Mutating a nanobody against a bacterial RelE/ParE family toxin

The target was a bacterial toxin of the RelE/ParE family, part of a type II toxin-antitoxin system, and the binder was a nanobody (VHH). All structures and outcomes here came from computation, and no affinity was measured.

Target sequence: MTLQVFQSPLFERQKKHLHPKEIGILDDVIRRLSDDPQIGQEKKGDLASVCVYKFKVKTRLLLLAYEFNESELLLISIESHQHFYRDLKRYIKA

Starting nanobody: QVQLVESGGGLVQAGGSLRLSCAASGAVSSLRAMTWFRQAPGKEREFVAAVRLRYDFTTYLPSVKGRFTISRDNAKNTVYLQMSSLKPEDTAVYYCGGIKGFSALPTGNVDYWGQGTQVTVSS

Predicted starting complex, target first:
Amino acid sequence: MTLQVFQSPLFERQKKHLHPKEIGILDDVIRRLSDDPQIGQEKKGDLASVCVYKFKVKTRLLLLAYEFNESELLLISIESHQHFYRDLKRYIKA
Amino acid sequence: QVQLVESGGGLVQAGGSLRLSCAASGAVSSLRAMTWFRQAPGKEREFVAAVRLRYDFTTYLPSVKGRFTISRDNAKNTVYLQMSSLKPEDTAVYYCGGIKGFSALPTGNVDYWGQGTQVTVSS
């Protein structure tokens, strides 16, 4: 079943800075995740329950952080690899 | 499976302050957000504030924004509502809610409710 999708404020801001081609591919990734959220990698420690899905657009590697339950998908952040984990950890509390 | 216990209500003069607490126990790891609602006599229960437990963002009813602050102590599984500049129209029973889903906004489902705590603001 397709999960209902929600976006964090951070994800909304970051999406606005993506190139149009990147947004198109991201939208396809979101559709895949809403049908099968287990294709990403579940993280541990400070990021427990957060999943990350990596994908390329031309030469850029983008990482999408998300969380899900049995009916819902939360998009947390979308960023290139260099600062992704630092920025994600800074955004997530306890 | 989650129990919510509110405290901190009472009688206060207009312009005054109160701090409400909501302690969560039981299966607290299932919660994604905690929220405050209020209900005045003869009115429907009204959203007041919410905080996502993993993400540092909050949402407020416009009429309380700037006067009320929701916060949390994750070590105690407790959420607070600091109310300042209180007005007679803030008089209500305040309910703590626990939310398992990611829709922590006014239109979302609240999965667990506390029993409520009375706040009365005199003129």

Residues are numbered sequentially along each chain, without an antibody numbering scheme. The starting design sat on the toxin using all three CDR loops. From CDR1, Arg32 formed a salt bridge with target Glu67. From CDR2, Arg54 also paired with Glu67 and hydrogen bonded to target Ser49 and the backbones of Ala48 and Lys93. Its neighbour Tyr55 hydrogen bonded to Glu67 and lay against the target's Leu74, Ile76, Tyr91 and Ile92, a hydrophobic patch built from strand and helix. Binder Asp56 rested on target Lys93, and binder Phe57 on target Pro9. From CDR3, Phe102 covered target Phe6, Glu67, Phe68, Glu72 and Leu74, with Ser103 also against Phe6.

Each mutant was built on the current lead, initially this design, and compared with it. Mutations always refer to the nanobody.

1. Changing phenylalanine 57 to alanine in CDR2 increased predicted affinity greatly. The ring had rested on target Pro9, whereas the alanine made no lasting contact, and binder Tyr55 picked up packing against target Ser8. A gain from removing a contact suggested that the bulky ring had been keeping the loop from settling. This mutant became the current lead.

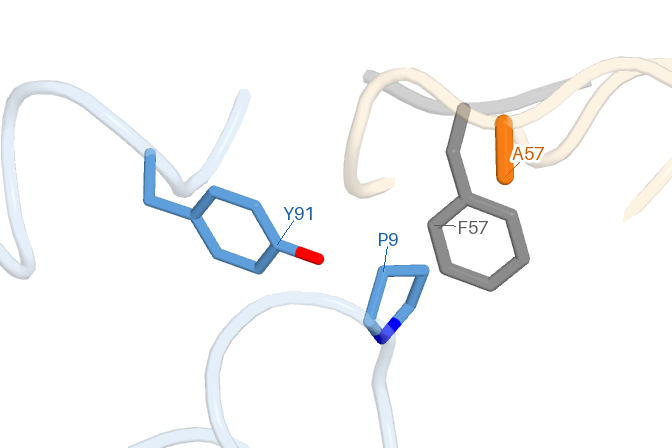
Binder phenylalanine 57 to alanine near target Pro9 and Tyr91, with the old side chain gray, the new one orange and target residues blue. The close-ups each come from a single predicted structure, whose polar contacts are dashed; the discussion ignores those that don't recur across predictions.

2. The next mutant combined arginine 32 to lysine in CDR1 with serine 103 to glutamate and aspartate 111 to asparagine in CDR3, and was expected to be a much weaker binder. It docked differently. Lys32 did not keep the salt bridge to target Glu67, and Glu103 only grazed target Glu70 and Ser71, where serine had sat against Phe6. Position 111 had no stable contact either way. Adding a negative charge beside an acidic loop may have hurt, but the mutations could not be judged separately.

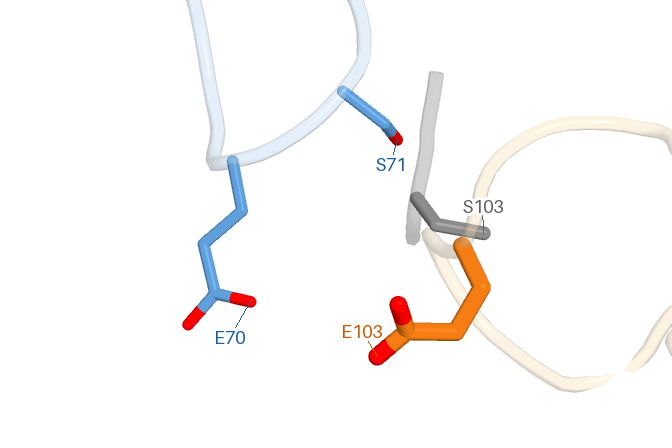
Binder serine 103 to glutamate near target Glu70 and Ser71, with the old binder overlaid on the new pose.

3. Arginine 54 to valine in CDR2, together with lysine 100 to asparagine and alanine 104 to phenylalanine in CDR3, was predicted to destabilize the complex severely. No reliable binding mode emerged. In the current lead, Arg54 hydrogen bonded to target Ser49 and the backbones of Ala48 and Lys93, while Lys100 and Ala104 merely brushed target Asn69 and Phe6, respectively. Valine's side chain cannot donate hydrogen bonds, which made position 54 a reasonable suspect, though an unproven one.

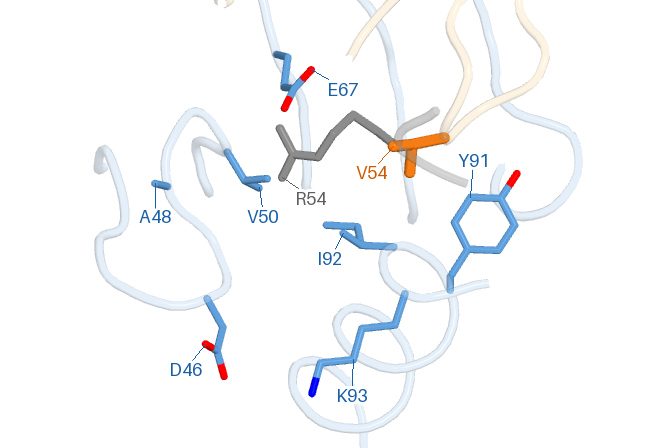
Binder arginine 54 to valine, with target residues including Ala48, Glu67 and Lys93.

4. With arginine 54 to glycine, tyrosine 55 to histidine and glycine 101 to threonine, predicted affinity dropped sharply. Here too the nanobody could not be placed with confidence. Glycine removed the arginine's hydrogen-bonding side chain, and histidine put a smaller, more polar ring where Tyr55 had met target Ser8, Pro9 and Tyr91. Gly101 in CDR3 had hardly reached target Glu72. The CDR2 changes seemed the likelier cause, but none of the mutations was isolated.

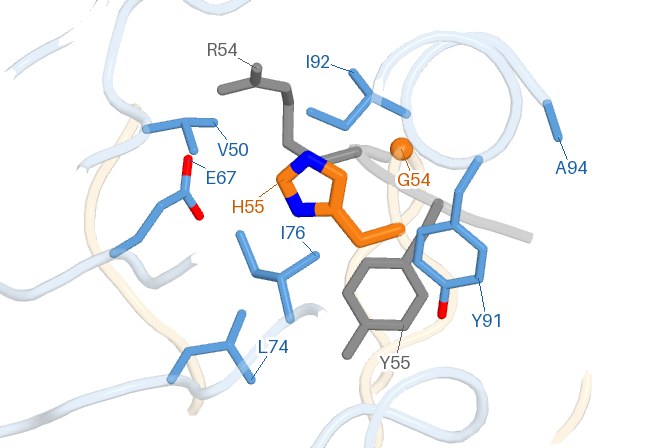
Binder arginine 54 to glycine and tyrosine 55 to histidine, with target residues including Glu67, Leu74, Tyr91 and Ile92.

5. Phenylalanine 102 to threonine in CDR3 gave a mutant expected to be a weaker binder. The phenylalanine had spread over target Phe6, Glu67, Phe68, Glu72 and Leu74, and its backbone had hydrogen bonded to Glu72. The nanobody now adopted another pose, with no persistent contact from threonine. In this background, the ring apparently helped hold CDR3 on the target's strands.

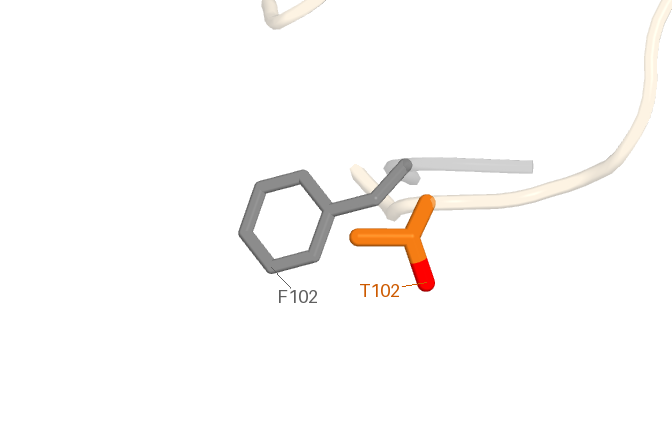
Binder phenylalanine 102 to threonine, with the old binder overlaid on the new pose and no target residue near enough to draw.

6. A mutant carrying arginine 32 to threonine, phenylalanine 102 to tryptophan and serine 103 to alanine showed a large decrease in predicted affinity. The pose changed, and the salt bridge from position 32 to target Glu67 disappeared. Tryptophan lay against target Asn69 and Leu74, keeping little of the phenylalanine's footprint, while Ala103 left target Phe6 and skimmed Ser71 and Glu72. The larger ring may have fitted poorly, although the other mutations could also have been responsible.

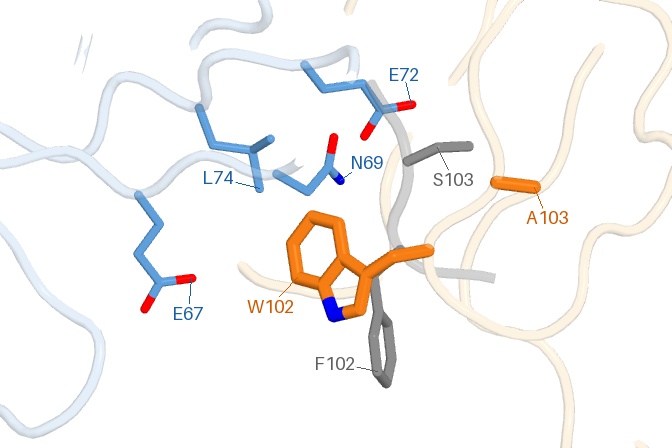
Binder phenylalanine 102 to tryptophan and serine 103 to alanine near target Glu67, Asn69, Glu72 and Leu74, with the old binder overlaid on the new pose.

7. Proline 106 to arginine in CDR3 was predicted to destabilize the complex. Proline had made no stable contact, and arginine formed a salt bridge with target Glu70. As the pose shifted, binder Arg52 paired with target Glu72, Arg54 settled against target Ile92, and Tyr55 hydrogen bonded to target Glu67. However, Arg54 lost its hydrogen bonds to the target's Lys93 backbone, and Tyr55 left target Ser8. The new charge pairs looked attractive, but perhaps did not repay the cost of rearranging CDR2.

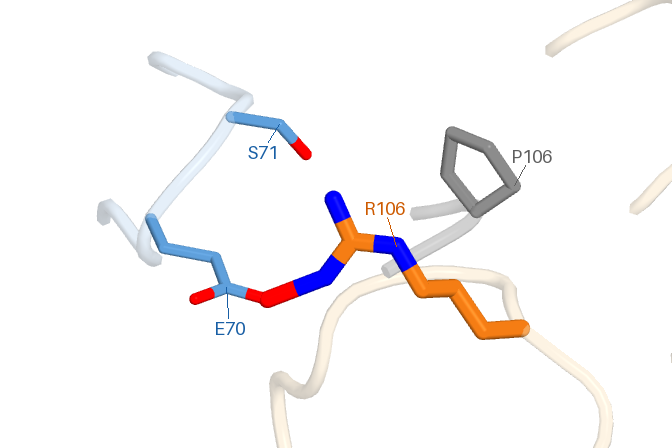
Binder proline 106 to arginine near target Glu70 and Ser71, with the old binder overlaid on the new pose.

8. Predicted affinity decreased when leucine 53 to tyrosine in CDR2 was combined with glycine 101 to serine and phenylalanine 102 to tyrosine in CDR3. The nanobody sat differently, and positions 53 and 101 lost their faint contacts with target Lys93 and Glu72, respectively. Tyr102 only brushed target Asn69 and Glu72 in place of phenylalanine's broad packing. The added hydroxyl or the loss of a flexible glycine could have disturbed CDR3, but this mutant could not tell the causes apart.

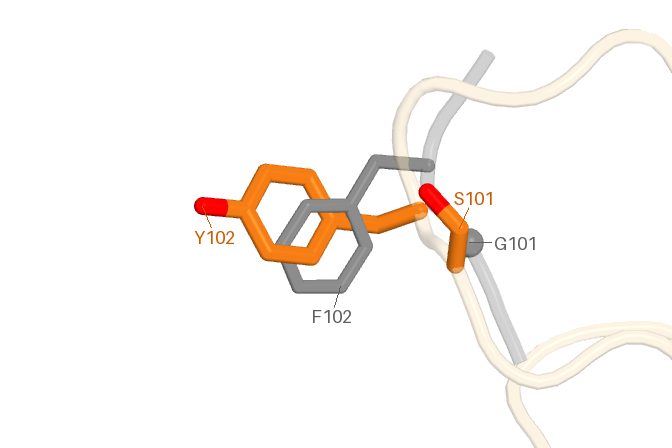
Binder phenylalanine 102 to tyrosine and glycine 101 to serine, with the old binder overlaid on the new pose and no target residue near enough to draw.

9. Tyrosine 55 to isoleucine, on its own, was expected to make a far weaker binder. Tyrosine had packed against target Ser8, Pro9 and Tyr91, and without it no dependable pose was found. Isoleucine is hydrophobic too, so the site probably needed something more specific, such as tyrosine's reach, flat ring or hydroxyl.

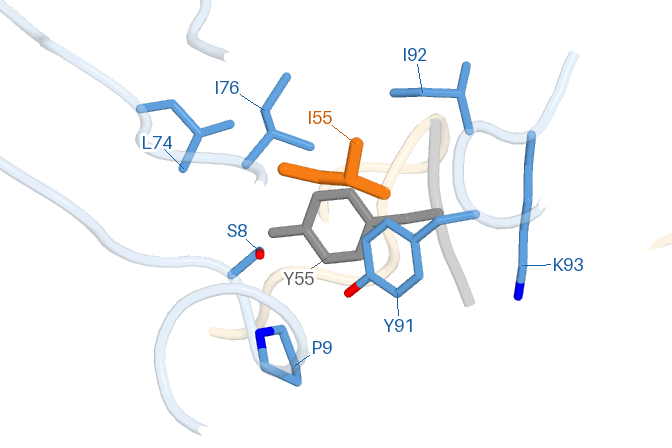
Binder tyrosine 55 to isoleucine, with target residues including Ser8, Pro9, Leu74 and Tyr91.

10. Alanine 57 to leucine, serine 103 to lysine and proline 106 to arginine together increased predicted affinity. The new side chains made only light contact: Leu57 with target Gln7 and Leu74, Lys103 with Asn69 and Glu72 instead of Phe6, and Arg106 with Glu70 and Ser71. The pose shifted, and binder Arg54 gave up hydrogen bonds to target Ala48, Ser49 and Lys93. The gains were those of mutant 7, namely binder Arg52 to target Glu72, Arg54 to Ile92 and Tyr55 to Glu67. Since Arg106 alone had been unfavorable, the benefit presumably involved leucine's hydrophobic surface, lysine's charge near the acidic loop, or the combination. All three mutations were carried into the current lead.

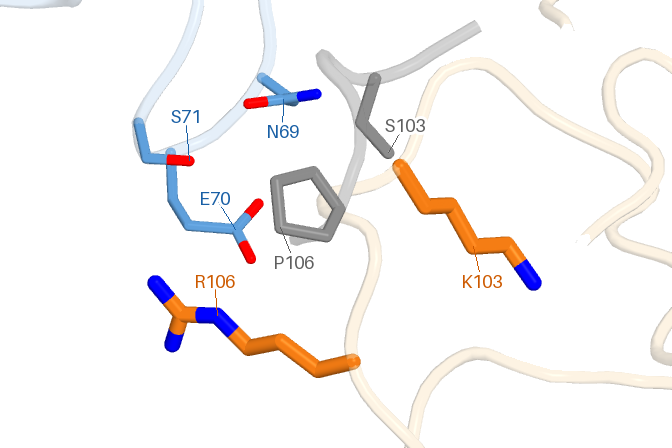
Binder serine 103 to lysine and proline 106 to arginine near target Asn69, Glu70 and Ser71, with the old binder overlaid on the new pose.

11. Swapping arginine 54 to lysine was predicted to destabilize the complex strongly. In the current lead, arginine formed a salt bridge with target Glu67 and lay against Ile92. Lysine kept the Ile92 contact but lost the salt bridge, and binder Tyr55 stopped packing on Glu67. Positive charge alone was evidently insufficient, perhaps because arginine's longer side chain and flat guanidinium group were needed to engage the carboxylate.

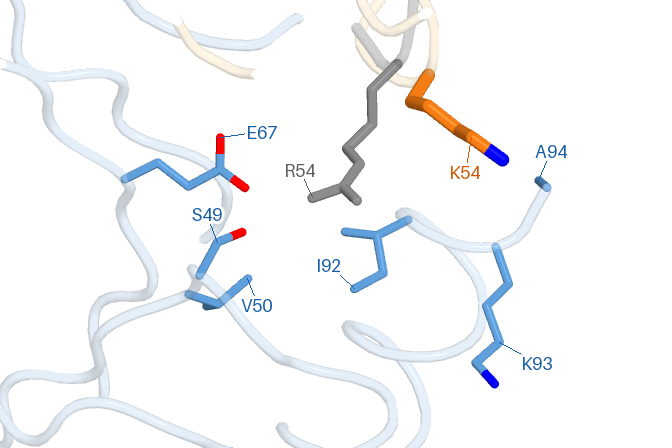
Binder arginine 54 to lysine, with target residues including Ser49, Glu67 and Ile92.

12. Phenylalanine 102 to threonine, now made in the current lead from mutant 10, was expected to give a stronger binder. The ring had covered target Glu67, Phe68, Asn69, Glu72 and Leu74, with a backbone hydrogen bond to Asn69. Threonine instead nestled against Glu67 and hydrogen bonded to it. Binder Arg32 lost its salt bridge to Glu67, but Arg52 gained packing on target Leu74, Arg54 regained the backbone of target Ala48, and Tyr55 made a backbone hydrogen bond to target Tyr91. This reversed the result of mutant 5, possibly because the intervening mutations let the nanobody stay seated without the ring, leaving CDR2 room to close in. The mutant became the current lead.

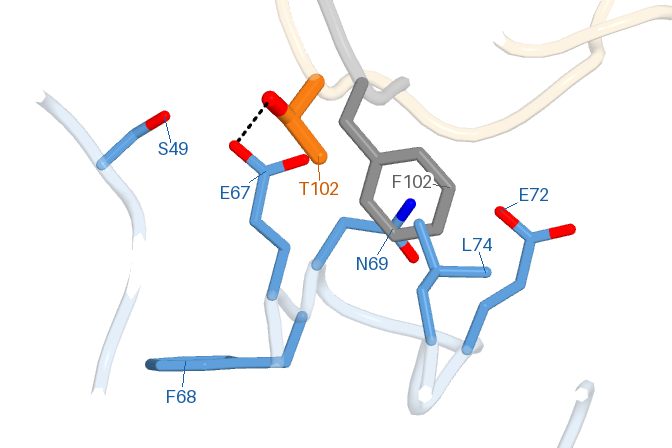
Binder phenylalanine 102 to threonine, with target residues including Glu67, Asn69, Glu72 and Leu74.

13. Leucine 57 to phenylalanine lowered predicted affinity substantially. Leucine by now packed against target Phe6, Gln7, Ser8 and Leu74, and phenylalanine reached the same residues. The differences lay nearby: binder Tyr55 lost its packing on Ser8 and Leu74, while Arg54 gained a hydrogen bond to the backbone of target Asp46. The ring probably crowded Tyr55, in keeping with mutant 1.

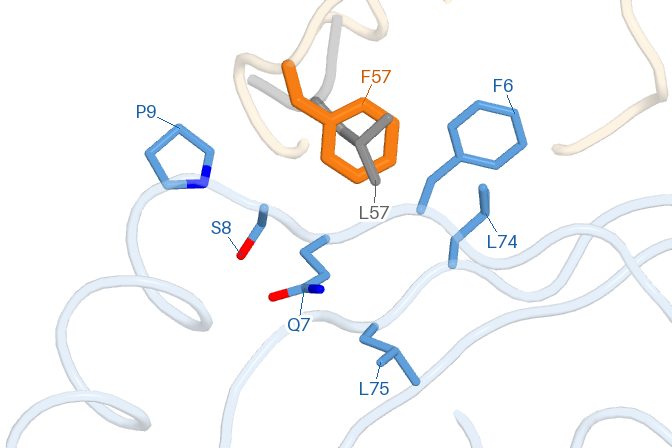
Binder leucine 57 to phenylalanine, with target residues including Phe6, Gln7, Ser8 and Leu74.

14. The mutation leucine 57 to isoleucine was predicted to destabilize the complex. Isoleucine kept target Gln7, Ser8 and Leu74 but missed Phe6. Binder Tyr55 lost packing on target Ser8, Leu74 and Tyr91, and Arg54 again bonded to the target's Asp46 backbone. Because the two side chains are the same size, shape was the likely issue, with isoleucine's branch near the backbone unsettling its neighbours.

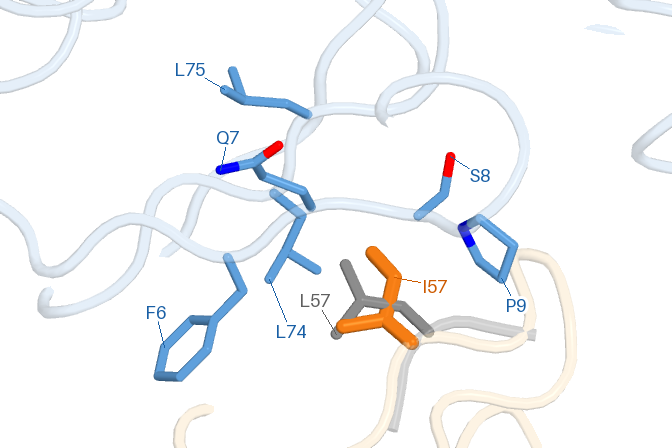
Binder leucine 57 to isoleucine, with target residues including Phe6, Gln7, Ser8 and Leu74.

15. Combining arginine 54 to lysine, alanine 104 to valine and arginine 106 to lysine produced an expected much weaker binder. No trustworthy pose remained. In the current lead, Arg54 engaged target Ala48, Glu67 and Ile92, Ala104 lightly touched the target stretch from Asn69 to Glu72, and Arg106 paired with target Glu70. Lys54 had already been costly alone in mutant 11 and might account for much of this, though the others could have contributed.

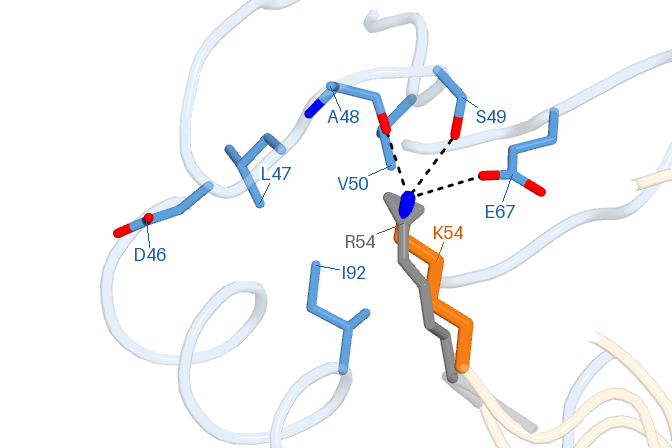
Binder arginine 54 to lysine, with target residues including Ala48, Glu67 and Ile92.

16. Arginine 106 to serine left predicted affinity essentially unchanged. The salt bridge to target Glu70 vanished, and serine made no lasting contact. That pair apparently added little, as is common for salt bridges exposed to water. The current lead kept its arginine.

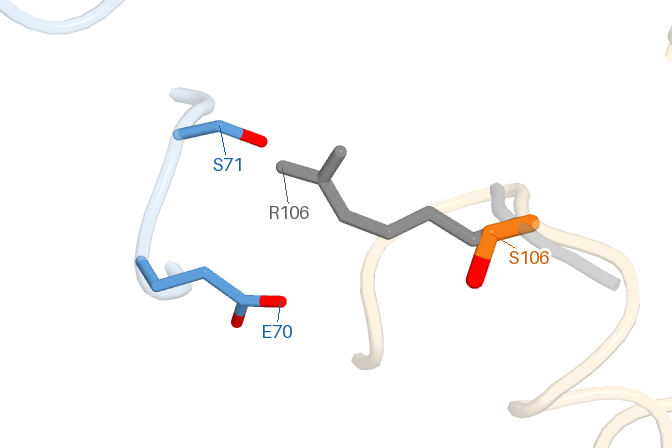
Binder arginine 106 to serine near target Glu70 and Ser71.

The best design overall was mutant 12, which differed from the start by phenylalanine 57 to leucine, phenylalanine 102 to threonine, serine 103 to lysine and proline 106 to arginine. It was expected to be a much stronger binder than the starting nanobody, and its interface was modelled with confidence.

Final nanobody: QVQLVESGGGLVQAGGSLRLSCAASGAVSSLRAMTWFRQAPGKEREFVAAVRLRYDLTTYLPSVKGRFTISRDNAKNTVYLQMSSLKPEDTAVYYCGGIKGTKALRTGNVDYWGQGTQVTVSS

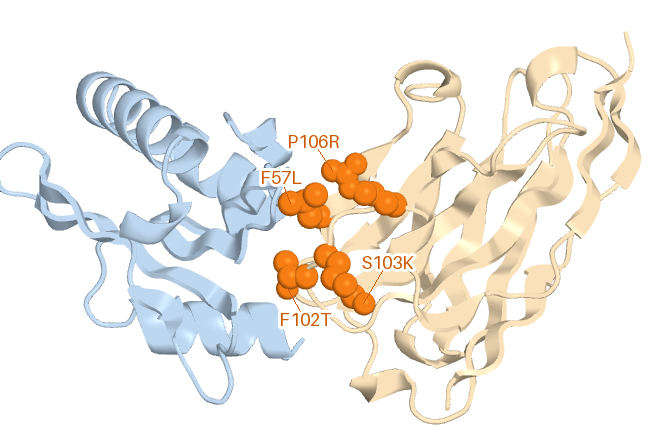
The whole final complex, with the target pale blue, the binder pale orange and side chains that differ from the start as orange spheres.

For this target, the predictions favored an interface carried by CDR2, with polar partners around target Glu67 and well-fitted packing on the hydrophobic surface beside it. Binder position 54 called for arginine, which reached target Glu67, Ile92 and the Ala48 backbone. Position 55 called for tyrosine, whose ring lay among target Ser8, Leu74, Ile76, Tyr91 and Ile92 and which also hydrogen bonded to Glu67. Position 57 suited leucine, which covered target Phe6, Gln7, Ser8 and Leu74 without displacing that tyrosine. Binder Arg52, on target Glu72 and Leu74, and binder Thr59, on target Phe6, completed the CDR2 surface, though neither was varied.

In CDR3, the predictions favored a small hydrogen-bonding threonine at 102, but only in the background containing Leu57, Lys103 and Arg106. Lys103 was never tested alone, and position 106 accepted serine about as well as arginine. The changes to avoid, by these predictions, were replacing Arg54 even with lysine, giving up Tyr55, and putting phenylalanine or isoleucine at 57. A new salt bridge to target Glu70 was not, by itself, enough to raise predicted affinity.